# Fitting a nanobody to the strands of a DUF2442 protein

The site on this bacterial DUF2442 domain-containing protein poses a mixed chemical problem. It is built mostly from strands, where leucine, valine and isoleucine lie among charged side chains. A binder has to cover the greasy surface without leaving polar groups buried and unpaired.

Target sequence: MHYVTDVKHLSGYRLLVTFEDAVRKVVDLQPHLGGEIFEPLKDLDYFKTVRVNRDIDTIVWDNDADFSPDFLYEIGAAIAEPTATAGGQAR

Starting nanobody: EVQLVESGGGLVQPGGSLTLSCAASGFIVSTQLMAWYRQAPGKKRELVAFIDDEGITEYMDSVKGRFTISRDNAKNSVYLQMNSLRAEDTAVYYCAALEYGAKDLSWGQGTLVTVSS

Modelled complex:
Amino acid sequence: MHYVTDVKHLSGYRLLVTFEDAVRKVVDLQPHLGGEIFEPLKDLDYFKTVRVNRDIDTIVWDNDADFSPDFLYEIGAAIAEPTATAGGQAR
Amino acid sequence: EVQLVESGGGLVQPGGSLTLSCAASGFIVSTQLMAWYRQAPGKKRELVAFIDDEGITEYMDSVKGRFTISRDNAKNSVYLQMNSLRAEDTAVYYCAALEYGAKDLSWGQGTLVTVSS
């Protein structure tokens, strides 16, 4: 449904995630680091190495940990959305 | 109790400047993401700028170079300096805070900015 186009580390375990529709969400992953593959992410120096994998269009870490775009979209707090509807949008 | 109180709105001529202030109580502004939004009549509320707890800032494209968000930790306040104001900047401006882990923002009551010749 959604694809991640950009990720920026904010503070702690928080990320600013941008999706293909220009929606931007602040995602707090602290409560979602349970399980063996996510354990290394608890190290903030490692957590900060997050990147977008352009082949699968989501965030990944070097140990192949990832989160689906739909999950990130679901848990994220929307902070920016496209403003295309006001005034009939910019045509 | 969390409260956000905006001030500094008013009537200003095109090309003018205005500084909005947001005083926070019930939390420390430097521990959260703080943002300014605006809502023009008949339009959706839109993000104008944010500043996070580490000082990372972002701006909507139409205000880049004209608006500056800043924080004064000693006053527990956030500001929006608005320069080169245009008629399309007319809106109610809201201060907002995102507590990390929350899904919803906390909102102030808004302050009206009118840019009119």

Every effect on binding described here is a computed judgment of a predicted structure, and neither is measured. Residues are numbered sequentially along each chain, without an antibody numbering scheme. Each mutant is made from, and compared with, the working design, meaning the best nanobody so far.

## 1. Asp53Asn/Gly101Asn

With Asp53Asn/Gly101Asn, the nanobody is predicted to bind less tightly. In CDR2, Asp53 hydrogen bonds to target Ser11 and forms a salt bridge with Arg14, whereas asparagine offers both only hydrogen bonds. In CDR3, Gly101 grazes target Asp28, and Asn101 also brushes Gln30. Either substitution could be responsible, and neither is kept.

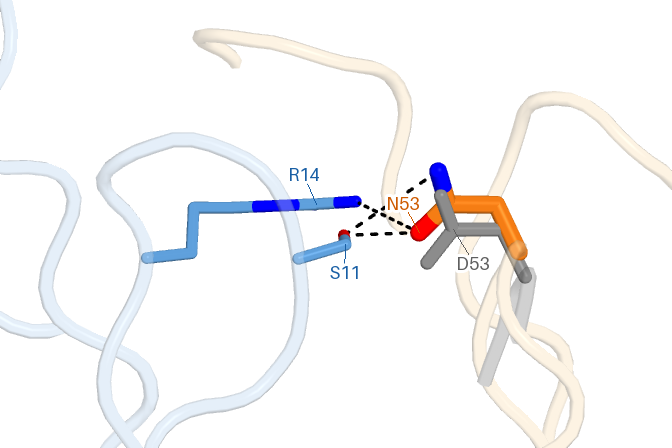
Asp53Asn beside target Ser11 and Arg14, with the old side chain gray, the new one orange and target residues blue. Here and below, any dashes link polar atoms that lie close in one sampled model; the text follows the consensus of the predictions, so the two can differ.

## 2. Leu105Pro

Leu105Pro greatly weakens predicted binding. Leu105 in CDR3 only skims target Ala78, yet the mutant cannot be placed reliably on the target. So slight a contact hardly explains the loss; proline, which restricts the backbone and lacks an amide hydrogen, may distort the loop.

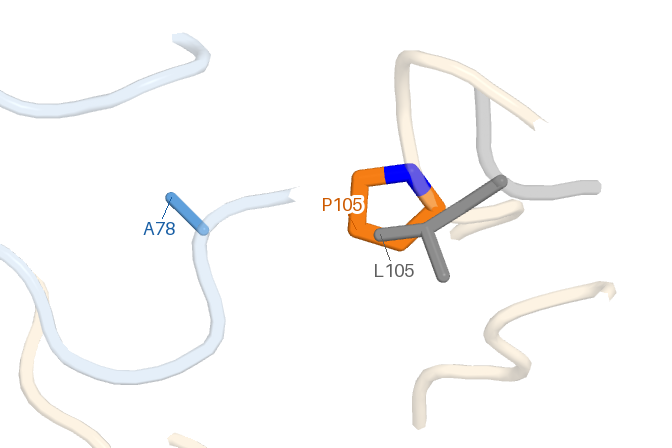
Leu105Pro near target Ala78.

## 3. Glu54Met

For Glu54Met, computed binding comes out about level with the working design. Both side chains rest against target Ser11 from CDR2, suggesting that the charge contributes little here. The substitution is not carried forward.

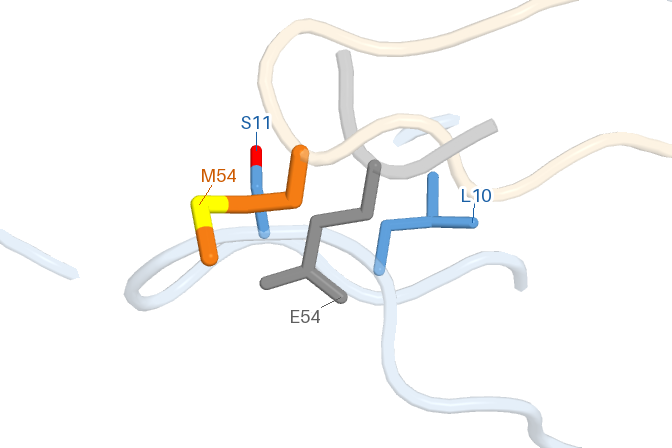
Glu54Met with target Leu10 and Ser11.

## 4. Ile28Pro

If Ile28Pro is made, binding is expected to be better. Neither residue at this CDR1 position keeps up any contact with the target, so the contacts offer no explanation. Proline may steady the loop in a useful shape. Pro28 joins the working design.

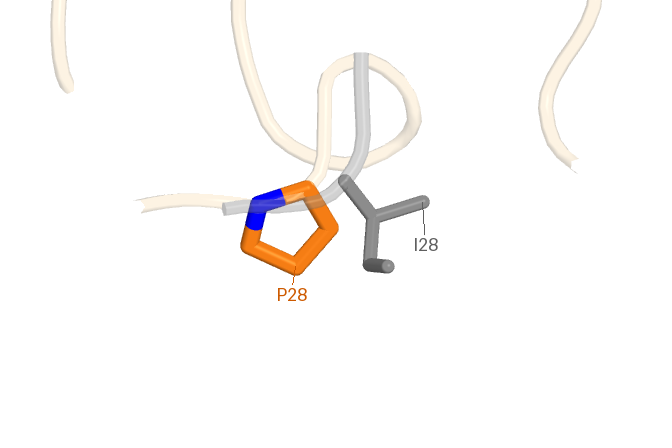
Ile28Pro, with no target residue close enough to draw.

## 5. Glu54Gly

The binding prediction for Glu54Gly is a gain. Where glutamate leans on target Ser11, glycine makes a backbone hydrogen bond to it. The nanobody's Asp52 also gains a hydrogen bond to that serine, while its Asp53 loses one. Glycine's flexibility probably lets CDR2 settle around the serine, and Gly54 is kept.

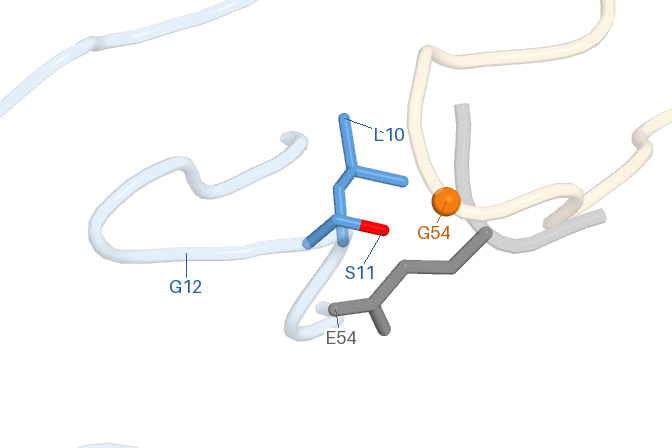
Glu54Gly with target Leu10, Ser11 and Gly12.

## 6. Tyr100Glu

With Tyr100Glu, the modelled nanobody holds the target less tightly. Tyr100 in CDR3 lies against target Arg14 and Val26. Glutamate gives up that packing and brings a negative charge close to target Asp28. Both the missing ring and the repulsion plausibly hurt, and tyrosine stays.

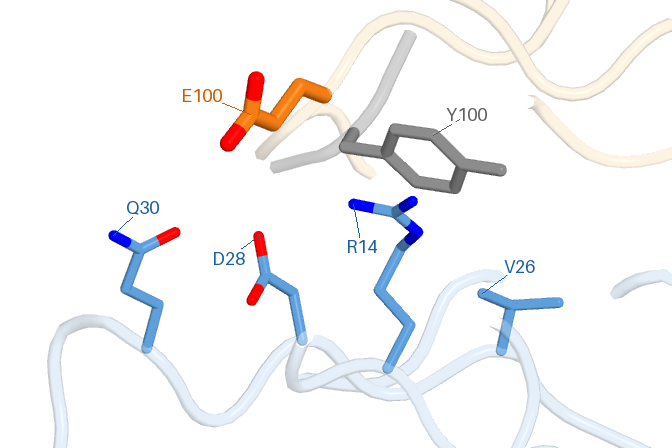
Tyr100Glu among target Arg14, Val26, Asp28 and Gln30.

## 7. Glu58Asp

Glu58Asp has essentially no effect on predicted binding. Glu58 in CDR2 lies along target Lys8 and forms a salt bridge with it; the shorter aspartate pairs with target Arg24 instead. The exchange seems roughly even, and the working design keeps Glu58.

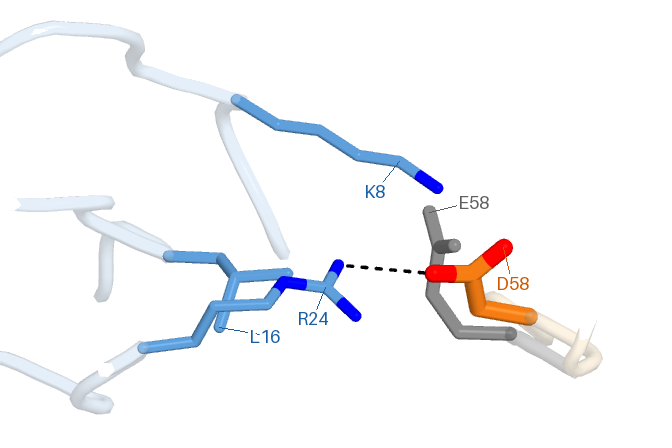
Glu58Asp with target Lys8, Leu16 and Arg24.

## 8. Phe50Met/Ile56Leu

For Phe50Met/Ile56Leu, computed binding falls far below that of the working design. In CDR2, Phe50 spans target Leu10, Leu16 and Ile79, but methionine reaches only Leu10. Ile56 sits against that same leucine, whereas Leu56 merely brushes it and target His9. The hydrophobic patch seems to need the right shape as well as greasiness, though the loss cannot be divided between the substitutions.

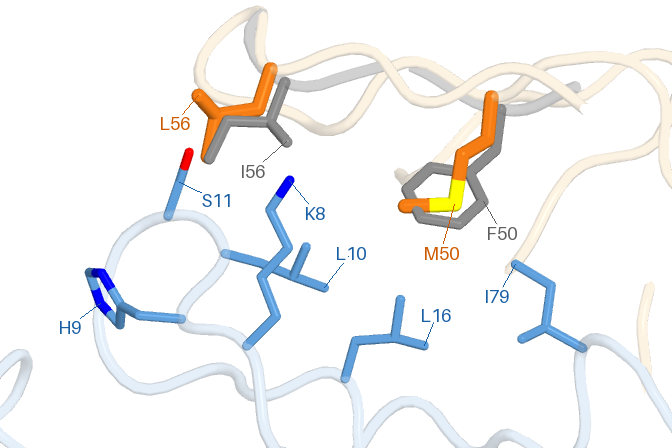
Phe50Met/Ile56Leu facing target His9, Leu10, Leu16, Ile79 and their neighbors.

## 9. Ile56His/Lys103Trp

If Ile56His/Lys103Trp is introduced, binding is expected to be poorer. His56 preserves the contact with target Leu10. In CDR3, Lys103 hydrogen bonds to the backbone of target Glu74 and touches Ile75, while tryptophan lies against target Val26, Asp28 and Ala77. The cost could come from the lost hydrogen bond or from setting a polar histidine against leucine. Both substitutions are dropped.

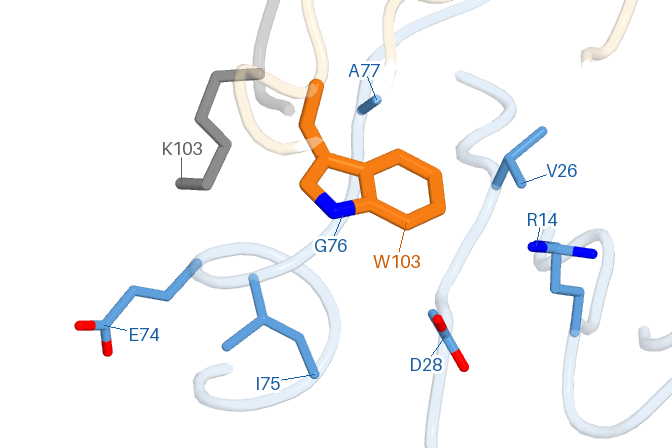
Lys103Trp with target Val26, Asp28 and Glu74 through Ala77.

## 10. Glu58Leu

The binding prediction for Glu58Leu is no real change. Leucine gives up the packing and salt bridge with target Lys8 and rests against target Arg24. Together with the aspartate mutant, this suggests a tolerant position where nonpolar contact can stand in for an ion pair. Glu58 remains.

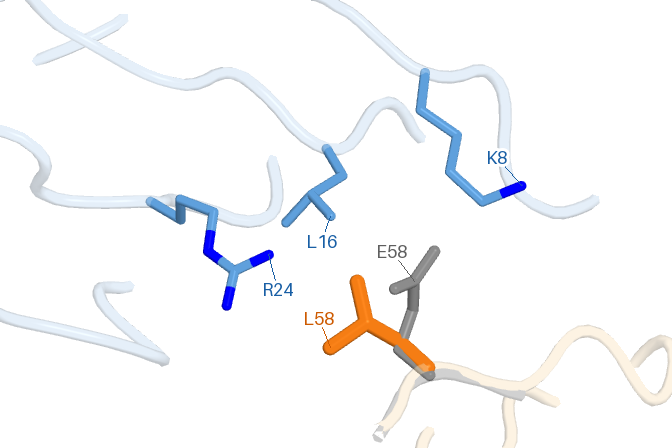
Glu58Leu with target Lys8, Leu16 and Arg24.

## 11. Ile56Phe

With Ile56Phe, the nanobody is predicted to bind less tightly. The ring keeps isoleucine's contact with target Leu10 and extends to target Lys8, but the nanobody's Glu58 loses its salt bridge to that lysine. Since Glu58Leu sheds the same bridge without evident cost, an awkward fit of the larger ring is the likelier cause. Ile56 stays.

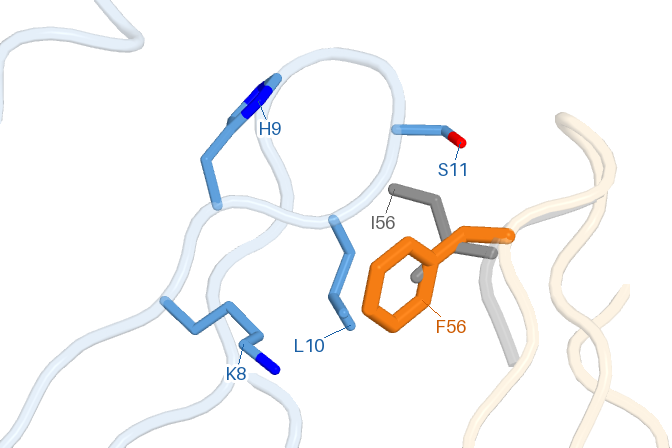
Ile56Phe beside target Lys8, His9, Leu10 and Ser11.

## 12. Leu33Arg

Leu33Arg sharply weakens modelled binding. Leu33 in CDR1 sits against target Ile79, and with arginine no dependable arrangement of the complex emerges. A long, charged side chain probably finds neither room nor a partner on this nonpolar surface, so leucine is retained.

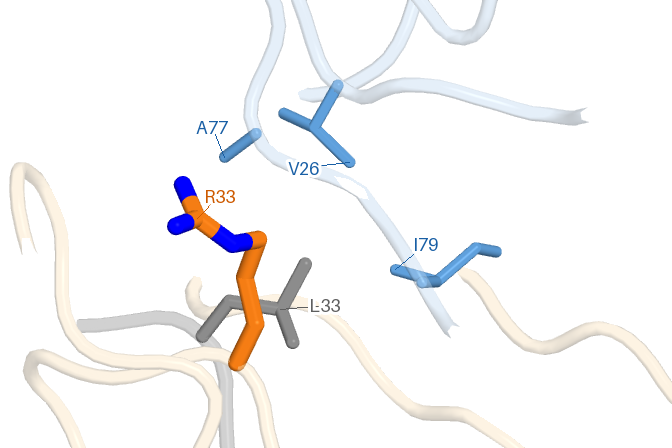
Leu33Arg with target Val26, Ala77 and Ile79.

## 13. Asp53Gln/Gly101Tyr

For Asp53Gln/Gly101Tyr, computed binding shows a gain over the working design. Gln53 replaces the salt bridge to target Arg14 with a hydrogen bond and packing. Tyr101, like the glycine, only grazes target Asp28, and it also brushes Pro31. Meanwhile the nanobody's Tyr100 leaves target Arg14, settles against Val27 and Asp28, and hydrogen bonds to the Asp28 backbone.

That reseating may underlie the gain, though neither substitution can be credited alone. Both enter the working design.

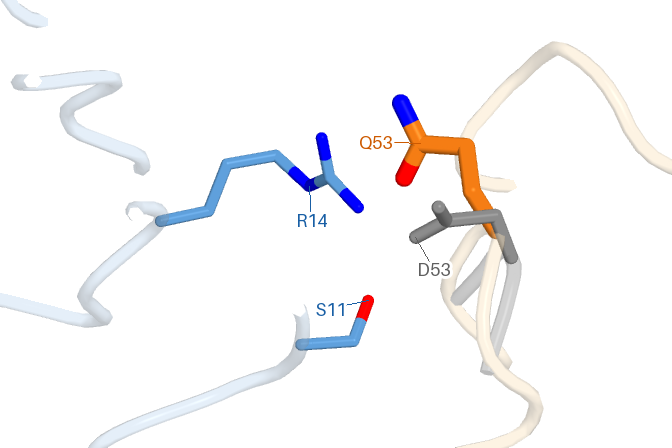
Asp53Gln with target Ser11 and Arg14.

## 14. Phe50Leu/Tyr100Arg

If Phe50Leu/Tyr100Arg is made, binding is expected to be much poorer. Leu50 loses target Leu10 and Leu16 and scarcely reaches Ile79. Arg100 gains a salt bridge to target Asp28 and a hydrogen bond to Gln30, but forfeits the tyrosine's packing and its bonds to the target backbone.

The nanobody shifts, bringing its Leu33 onto target Val26 while its Leu47 leaves target Ala80. Losing either ring could account for this, and the pair is discarded.

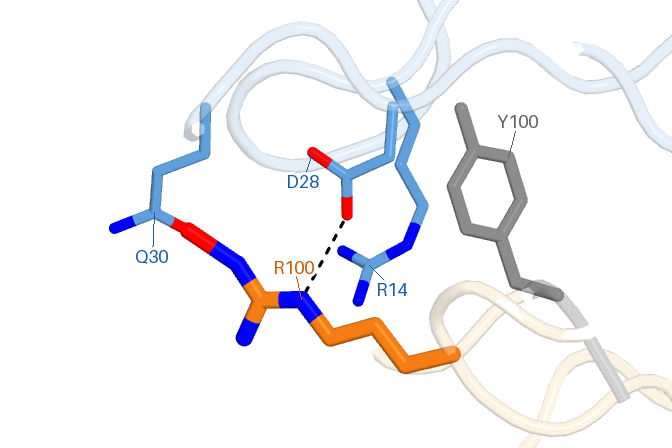
Tyr100Arg near target Arg14, Asp28 and Gln30, with the old binder laid onto the new pose.

## 15. Lys103Asn

The binding prediction for Lys103Asn is a loss. Lysine runs along target Ile75, Gly76 and Ala77 to hydrogen bond with the Glu74 backbone. Asparagine bonds to the Gly76 backbone instead and keeps only the Ala77 packing. The nanobody's Tyr100 also slips from target Val27 back to Arg14, losing its hydrogen bonds to the Asp28 and Ile75 backbone. Lysine may therefore help seat the tyrosine, and it stays.

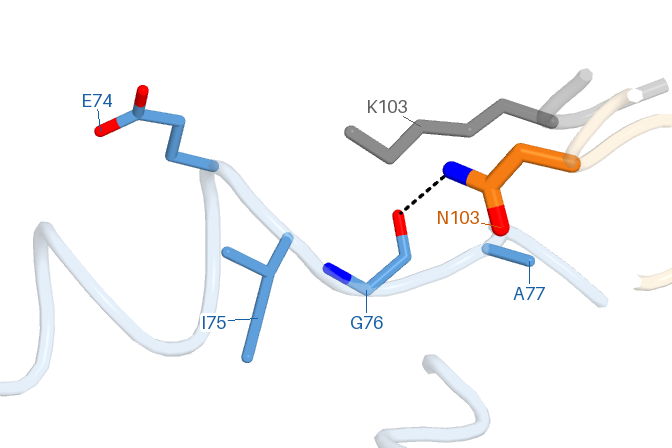
Lys103Asn along target Glu74, Ile75, Gly76 and Ala77.

## 16. Tyr100Arg

With Tyr100Arg alone, the nanobody is predicted to bind far less tightly. Arginine again pairs with target Asp28 and bonds to Gln30. Gone are the tyrosine's packing against target Val27, Asp28 and Ala77 and its bonds to the target backbone. The nanobody shifts, and although its Tyr101 closes onto target Asp28 and Pro31, its Gln53 and Lys103 each lose packing.

This substitution is thus damaging even with Phe50 intact. Since either charge fares badly at position 100, the tyrosine's ring and hydroxyl probably matter more than an ion pair.

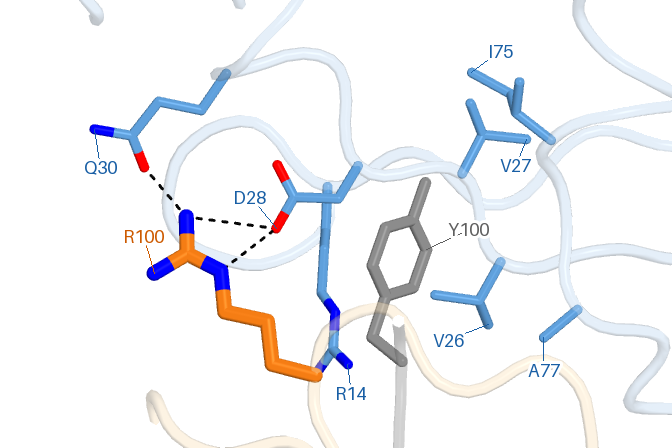
Tyr100Arg among target Val27, Asp28, Gln30, Ile75, Ala77 and their neighbors.

## What this target wants

The best design carries Ile28Pro/Asp53Gln/Glu54Gly/Gly101Tyr. Its interface is modelled with confidence, and its predicted binding is far better than that of the starting nanobody.

Final sequence: EVQLVESGGGLVQPGGSLTLSCAASGFPVSTQLMAWYRQAPGKKRELVAFIDQGGITEYMDSVKGRFTISRDNAKNSVYLQMNSLRAEDTAVYYCAALEYYAKDLSWGQGTLVTVSS

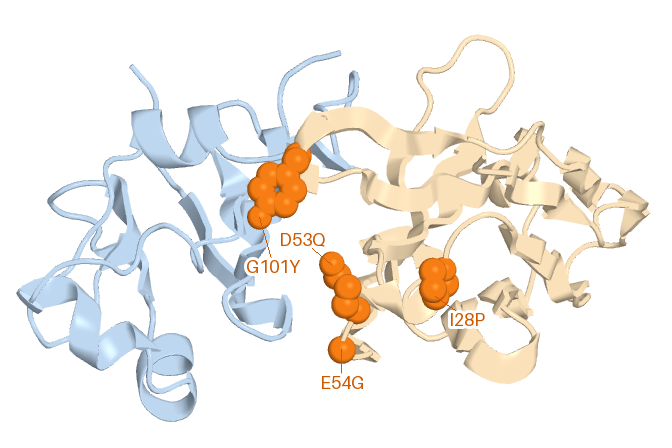
The final complex, with the target pale blue, the nanobody pale orange and side chains that differ from the start as orange spheres.

The predictions favor a closely fitted nonpolar center. The nanobody's aromatic Phe50 covers target Leu10, Leu16 and Ile79, with a compact Ile56 alongside. Its Leu47 and Leu98 also meet target Ile79, and its Tyr37 bonds to that residue's backbone, though these positions are never varied. In CDR3, the preference is for tyrosine at 100 and a long lysine at 103, each combining packing with hydrogen bonding to the target backbone.

Around that center, the predictions favor glycine at nanobody position 54, where it joins Asp52 in bonding to target Ser11. They also favor proline at 28 in CDR1, and the nanobody's Gln53 and Tyr101 as a pair. Its position 58 accepts glutamate, aspartate or leucine. The things to avoid in the nanobody are arginine at 33, either charge at 100, a bulky phenylalanine at 56, a short asparagine at 103 and proline at 105. Removing the ring at 50 also looks risky, although it is tested only alongside other substitutions.